# Redesigning a minibinder against a bAvd-like protein

The target was a bAvd-like domain-containing protein from the Patescibacteria group.

Target sequence: MEKEKPNKDSFQETPIIYHLSMLYENARQAIRSFPKHERYSLGEKIERLILESIELAVSANIATKYERENYLIRLGAKIDVLKIIFRLALGAKFIEFSKYLGTEKQLLELGKMTGGWLRFCRAHS

Starting binder: MFEIYKDEIKNMTPEEKEENIELIEIIIEYFKEIIENGDFSDFFSDEYLLDYLELLEAFKESQ

In silico complex, binder last:
């Protein structure tokens, strides 16, 4: 009897995808306040990173356990890049303070969930 | 690194300051948890925690 049923091995990945979707909508709102030039450069980069993060989360969900760790490491890296980019946006005053803090909280929630999923995968490998 | 926002903090209403303090306290707790667990998303976590502790102090001093 095969014990490798990586899907639904008690970790819930749906909250990550939901929170990434919320981050995407909130980030688009924040980007509307960027200077026009920055919307097409930094703003576009932010949007792309979040959409790529969603792709990685979906890929991690359907992956075998041997592939899942790689997707989660890459997802974590994109979340970290997003933290850096929003810090840069705040320093350039493209984003207001309260919106930045709300976004940082969302990114930390995503980082916690990604880290938890990664730890679970490593403990069950 | 949040020093450039000192004037903005000073000009916030008491209600705005309290809302931001609550967010900062939540953020600090998330960083502490990330650091304690050694989570993958802990790149720069020690630096960021120190920044947010300084930011919290700035808000409380403005009250």
């Amino acid at each position: 009897m095969e014990k490798e049923k990586p899907n639904k091995d008690s970790f819930q990945e749906t909250p990550i995808i939901y929170h990434l979707s919320m981050l995407y909508e909130n980030a688009r709102q924040a980007i509307r306040s960027f200077p026009k030039h920055e919307r097409y450069s930094l703003g576009e980069k932010i949007e792309r990173l979040i959409l790529e993060s969603i792709e990685l989360a979906v890929s991690a969900n359907i992956a075998t356990k041997y592939e899942r760790e790689n997707y989660l490491i890459r997802l974590g890296a994109k979340i970290d890049v997003l933290k850096i980019i929003f810090r840069l946006a705040l320093g350039a005053k493209f984003i207001e303070f309260s919106k930045y803090l709300g976004t940082e909280k969302q990114l930390l929630e995503l980082g916690k969930m990604t880290g938890g999923w990664l730890r679970f995968c490593r403990a069950h490998s | 690194m949040f020093e450039i926002y000192k004037d903005e903090i000073k000009n916030m209403t008491p209600e705005e300051k309290e809302e931001n303090i609550e967010l900062i306290e939540i953020i600090i707790e998330y960083f502490k948890e990330i650091i304690e667990n050694g989570d993958f998303s802990d790149f720069f976590s020690d630096e960021y925690l120190l920044d947010y502790l300084e930011l919290l102090e700035a808000f409380k001093e403005s009250q």

All structures and binding effects described here were computed, not measured.

## Step 1: M1->K, F2->N, Y52->F

Predicted binding was weaker with these replacements, so the starting binder remained the current lead. M1 had rested against target R87, and F2 against target L90, F97 and Y100; their polar successors held no lasting contact. F52 lacked the hydroxyl that had hydrogen-bonded to target Y100 and E104.

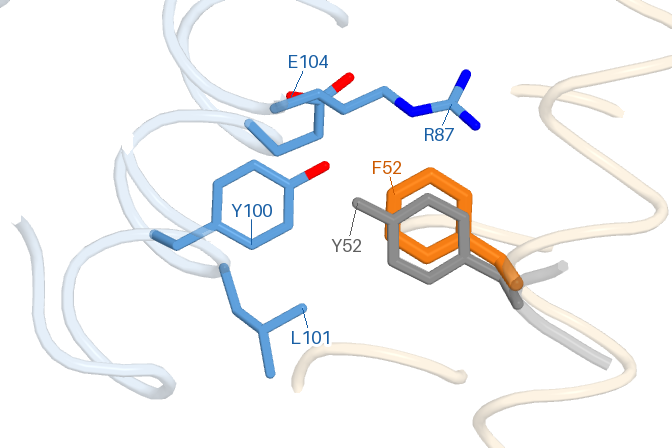
Y52->F near target R87, Y100, L101 and E104, with the old side chain gray, the new one orange and target residues blue. Throughout, dashed lines are the polar contacts of just the one model drawn; the text counts only contacts that most of the models share.

## Step 2: F40->D, F44->L

This pair gave a better predicted binder, which became the current lead. F40 had touched target G76 and F44 had grazed target I84, while neither new residue made a steady contact. Binder I4 newly reached target K93, but the contacts did not clearly explain the gain.

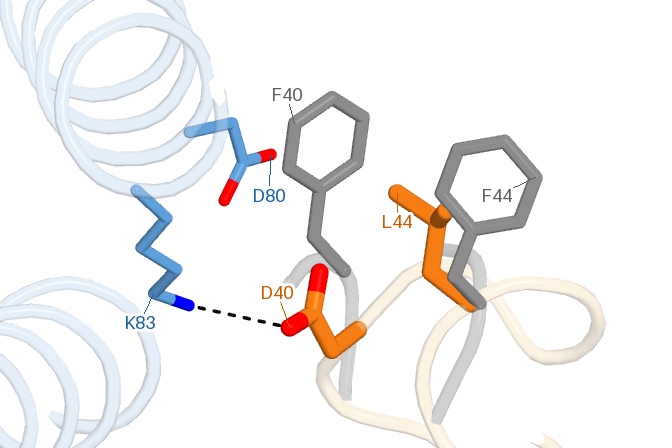
F40->D and F44->L near target D80 and K83, with the old binder superposed on the new pose.

## Step 3: N20->T, Y48->E

Predicted affinity was lower than for the current lead. N20 had hydrogen-bonded to target S98 and leaned on L101, whereas T20 only brushed the surface. E48 exchanged packing against target R87 for a salt bridge with it, but also brought negative charge near target E104.

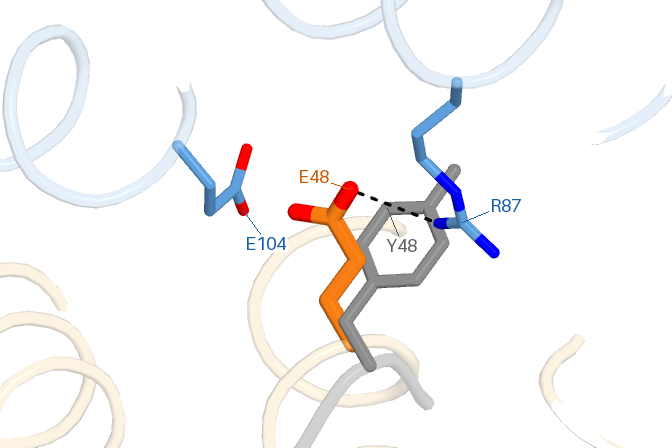
Y48->E with target R87 and E104.

## Step 4: I24->V, I34->Q, Y48->E

Predicted binding was essentially unchanged, and the current lead stayed. V24 still met target L101, Q34 lost a marginal contact with target L108, and E48 again paired with target R87 near E104. This suggested that N20->T had been the costlier part of step 3, although the accompanying replacements left that uncertain.

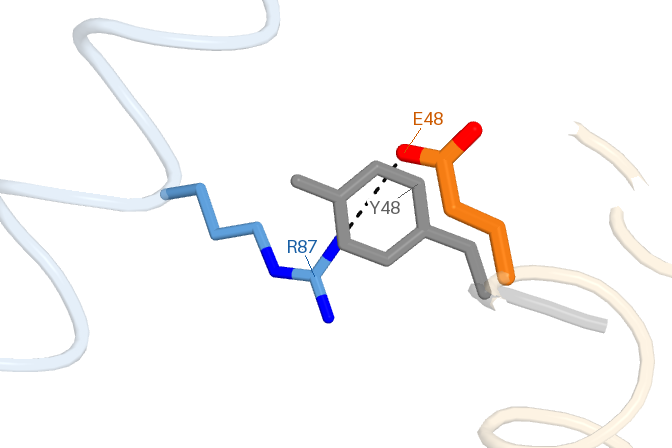
Y48->E beside target R87.

## Step 5: I4->K, I27->F

The variant was predicted to bind much more weakly. K4 gave up packing and a backbone hydrogen bond with target K93. F27 kept target E104, K105 and L108 but lost L101, and binder N20, I24 and I26 also lost contacts. The bulky ring may have unseated this stretch of binder helix 2.

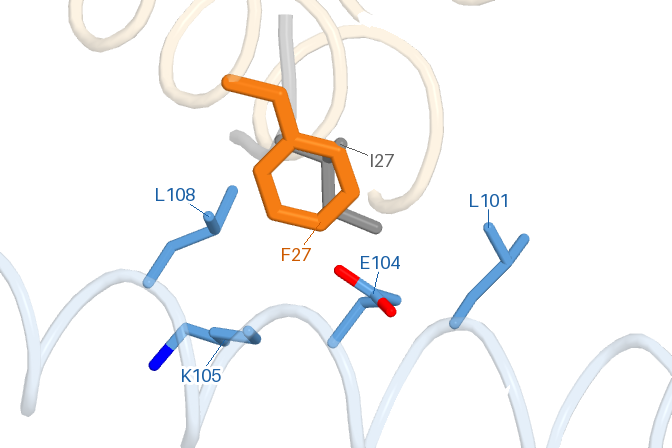
I27->F among target L101, E104, K105 and L108.

## Step 6: I4->P, N20->V, Y52->M

These replacements made a poorer predicted binder. P4 no longer held target G91 and K93, V20 could not hydrogen-bond to target S98, and M52 lost the bonds to target Y100 and E104. Binder Y48 took over those last partners, apparently without making up the losses.

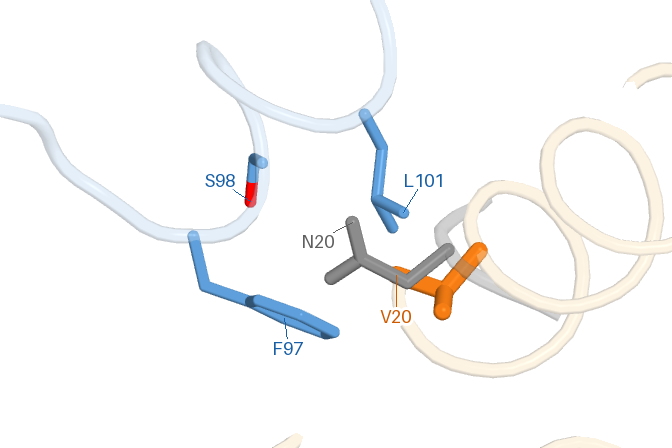
N20->V near target F97, S98 and L101.

## Step 7: L23->H, D40->A, F59->Q

Predicted affinity was far lower, and no reliable complex emerged. In the current lead, L23 covered target L101 and F59 covered target F97, while D40 had no steady partner. Placing polar groups against those hydrophobic residues was a plausible cause.

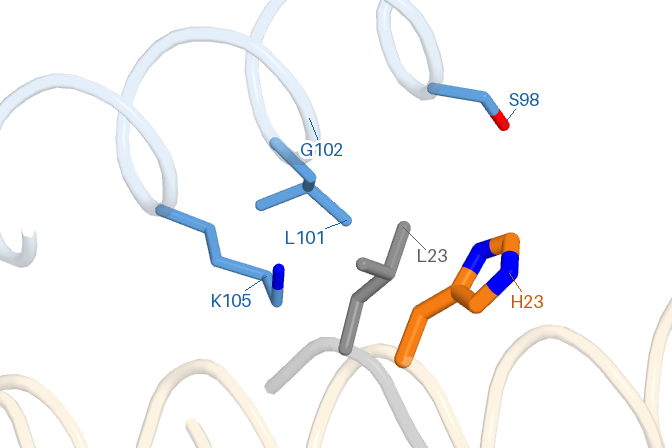
L23->H near target S98, L101, G102 and K105, with the variant overlaid on the earlier pose.

## Step 8: Y5->R, E33->D, Y52->R

Predicted binding was much weaker, with the binder's placement uncertain. Y5 had lain against target L90, K93 and F97 and bonded to the target backbone, Y52 had bonded to target Y100 and E104, and E33 had formed a salt bridge with target K112. Flexible, charged arginines probably substituted poorly for the rings.

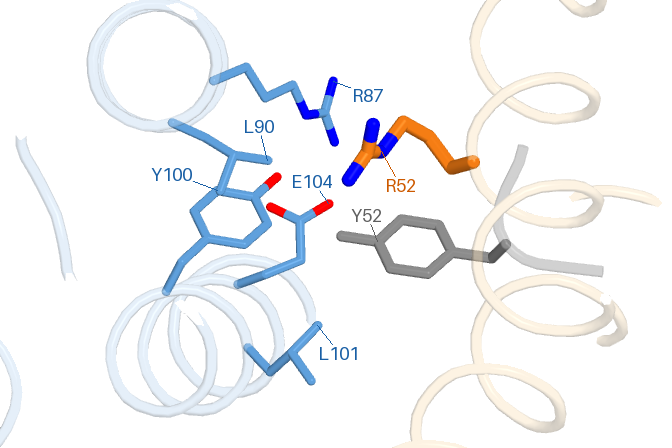
Y52->R near target R87, L90, Y100 and E104, with the variant overlaid on the earlier pose.

## Step 9: M12->L, N20->W, L23->F

The result was a far poorer predicted binder, without a dependable bound structure. M12 had contacted target F97, while N20 and L23 sat against target L101. Large aromatic side chains may not have fitted there.

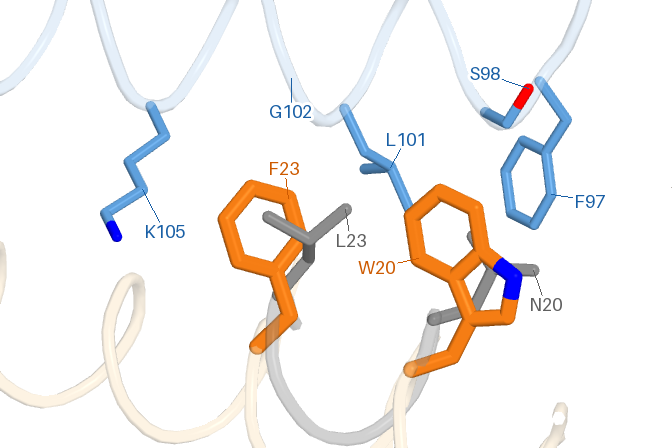
L23->F and N20->W near target F97, S98, L101 and K105.

## Step 10: E8->M, L23->Y, D39->K

This combination left predicted affinity far lower and the binding arrangement unresolved. It removed a possible repulsion between binder E8 and target E96, but enlarged the side chain facing target L101 and reversed the charge that had paired with target R119. Either could have outweighed any relief.

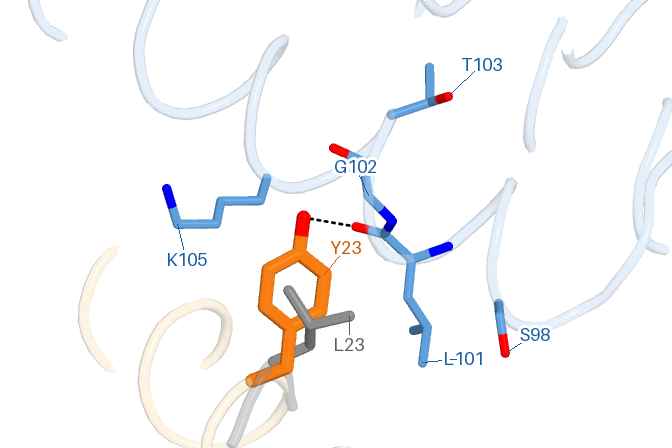
L23->Y near target S98, L101, G102 and K105.

## Step 11: F31->W, Y52->F

The design was predicted to bind more weakly. W31 met target L108 as F31 had. F52 lay against target Y100 and E104 but could not hydrogen-bond to them. As in step 1, this pointed to a role for the tyrosine hydroxyl, though neither step isolated it.

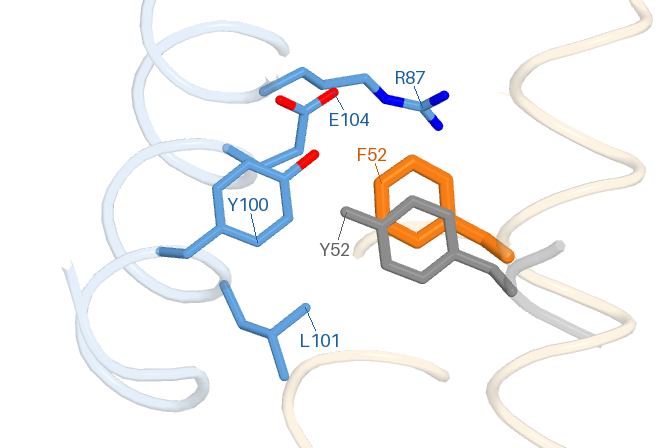
Y52->F with target R87, Y100, L101 and E104.

## Step 12: E8->M, Y52->L, L55->F

Much weaker predicted binding followed, and the new contacts could not be trusted. Leucine removed both the ring and the hydroxyl of Y52, while F55 added bulk where L55 had met target F97. Lost hydrogen bonds and crowding were both possible explanations.

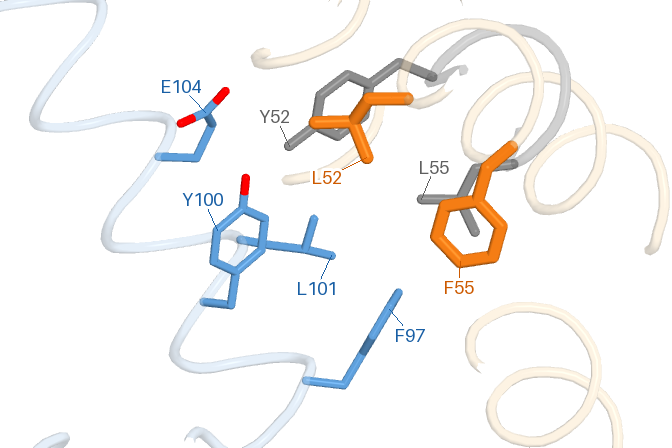
Y52->L and L55->F near target F97, Y100, L101 and E104, with the variant overlaid on the earlier pose.

## Step 13: Y30->L, D40->Q, S45->N

This variant was predicted to bind more tightly and replaced the step 2 design as the current lead. L30 kept target L108 and E109 but released K112, Q40 gained a hydrogen bond to target K83, and position 45 still had no steady partner. Binder L23, I34 and N37 gained packing against target K105, L108 and R119, respectively, so helix 2 may have settled more snugly.

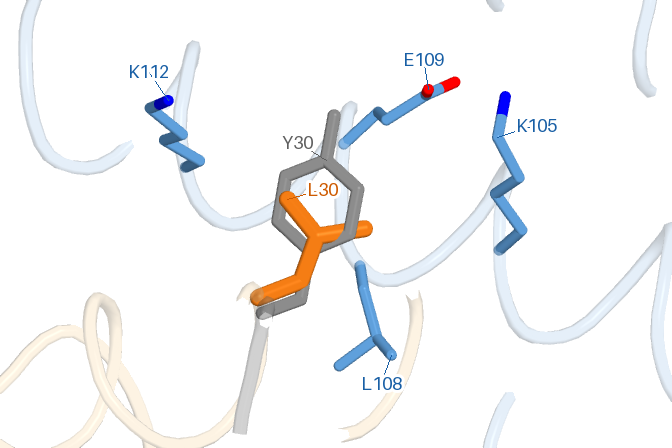
Y30->L beside target K105, L108, E109 and K112.

## Step 14: I27->H, Y48->F

Predicted affinity was lower than for the new lead. H27 kept its neighbours and added hydrogen bonds to the target backbone at L101 and K105, while F48 reached target K83 and E104 as well as R87. However, binder Y52 lost its hold on target Y100 and E104. That loss, or the cost of burying a polar histidine, may have outweighed the added contacts.

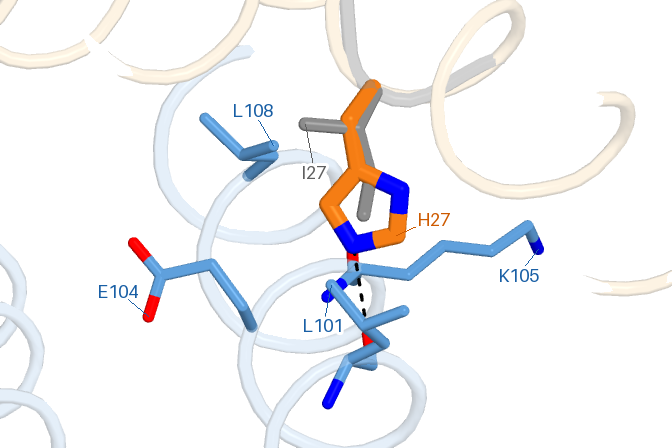
I27->H among target L101, E104, K105 and L108.

## Step 15: M1->R, Y5->R, F59->W

Together these gave weaker predicted binding. R1 let go of target R87 and L90. R5 only skimmed target K93, losing the tyrosine's packing and its bond to the backbone of target L90. W59 extended from target F97 to L90 and Y100, which apparently did not compensate.

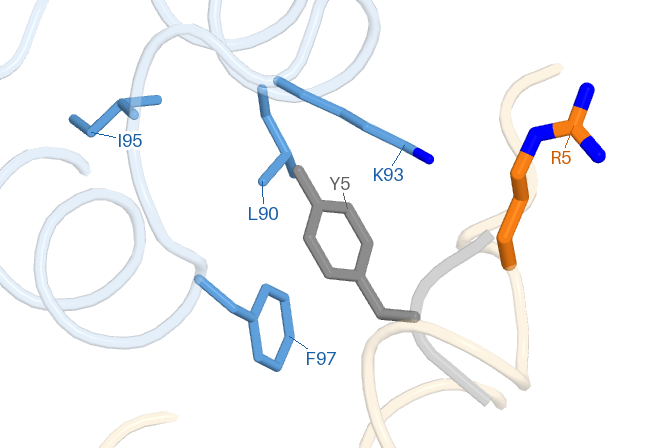
Y5->R near target L90, K93, I95 and F97.

## Step 16: Y5->F, L30->V, Y48->E

The variant was a much poorer predicted binder and could not be placed reliably. F5 lacked the hydroxyl for bonding to the backbone of target L90, V30 offered less reach toward target L108 and E109, and E48 removed the ring against target R87. Their separate effects were unknown.

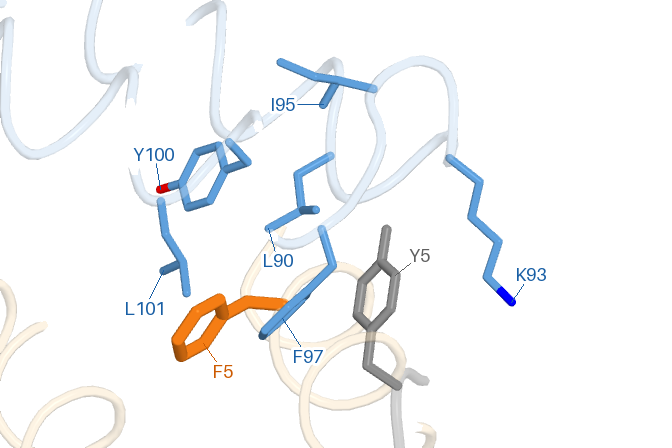
Y5->F near target L90, K93, I95 and F97, with the variant overlaid on the earlier pose.

## The final design and what the predictions favored

The best design came from step 13, with far stronger predicted binding than the start. It carried Y30->L, F40->Q (by way of D40), F44->L and S45->N.

Final binder: MFEIYKDEIKNMTPEEKEENIELIEIIIELFKEIIENGDQSDFLNDEYLLDYLELLEAFKESQ

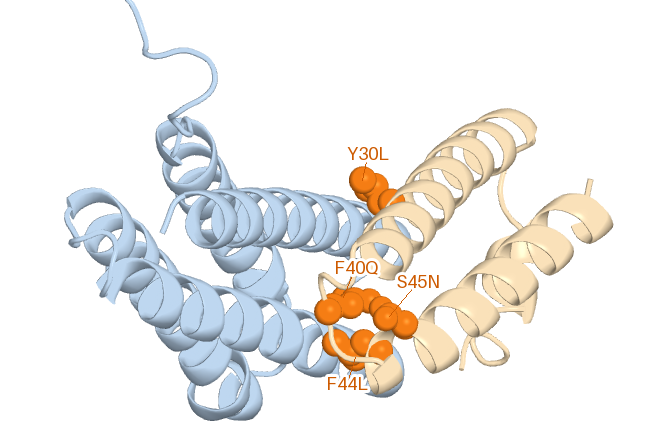
The final complex, with the target pale blue, the binder pale orange and side chains that differ from the start as orange spheres.

The predictions favored hydrophobic cover for target L90, F97, L101 and L108. Binder M1, F2, Y5, M12, L55 and F59 covered the patch around target L90 and F97. Along binder helix 2, medium-sized aliphatic residues at 23, 24, 27 and 30 suited the target stretch from L101 to L108.

For polar contacts, the favored binder kept tyrosines at 5 and 52, glutamine at 40 toward target K83, and acidic E33, D39 and D51 opposite target K112, R119 and R87. It also kept N20, although that residue's bond to target S98 was absent from the final model.

Because every step combined replacements, lessons about single positions remained inferences. On that basis, the predictions argued against aromatic or polar residues at binder 23 and 27, positive charges at 1, 4 and 5, and giving up either tyrosine at 5 or 52.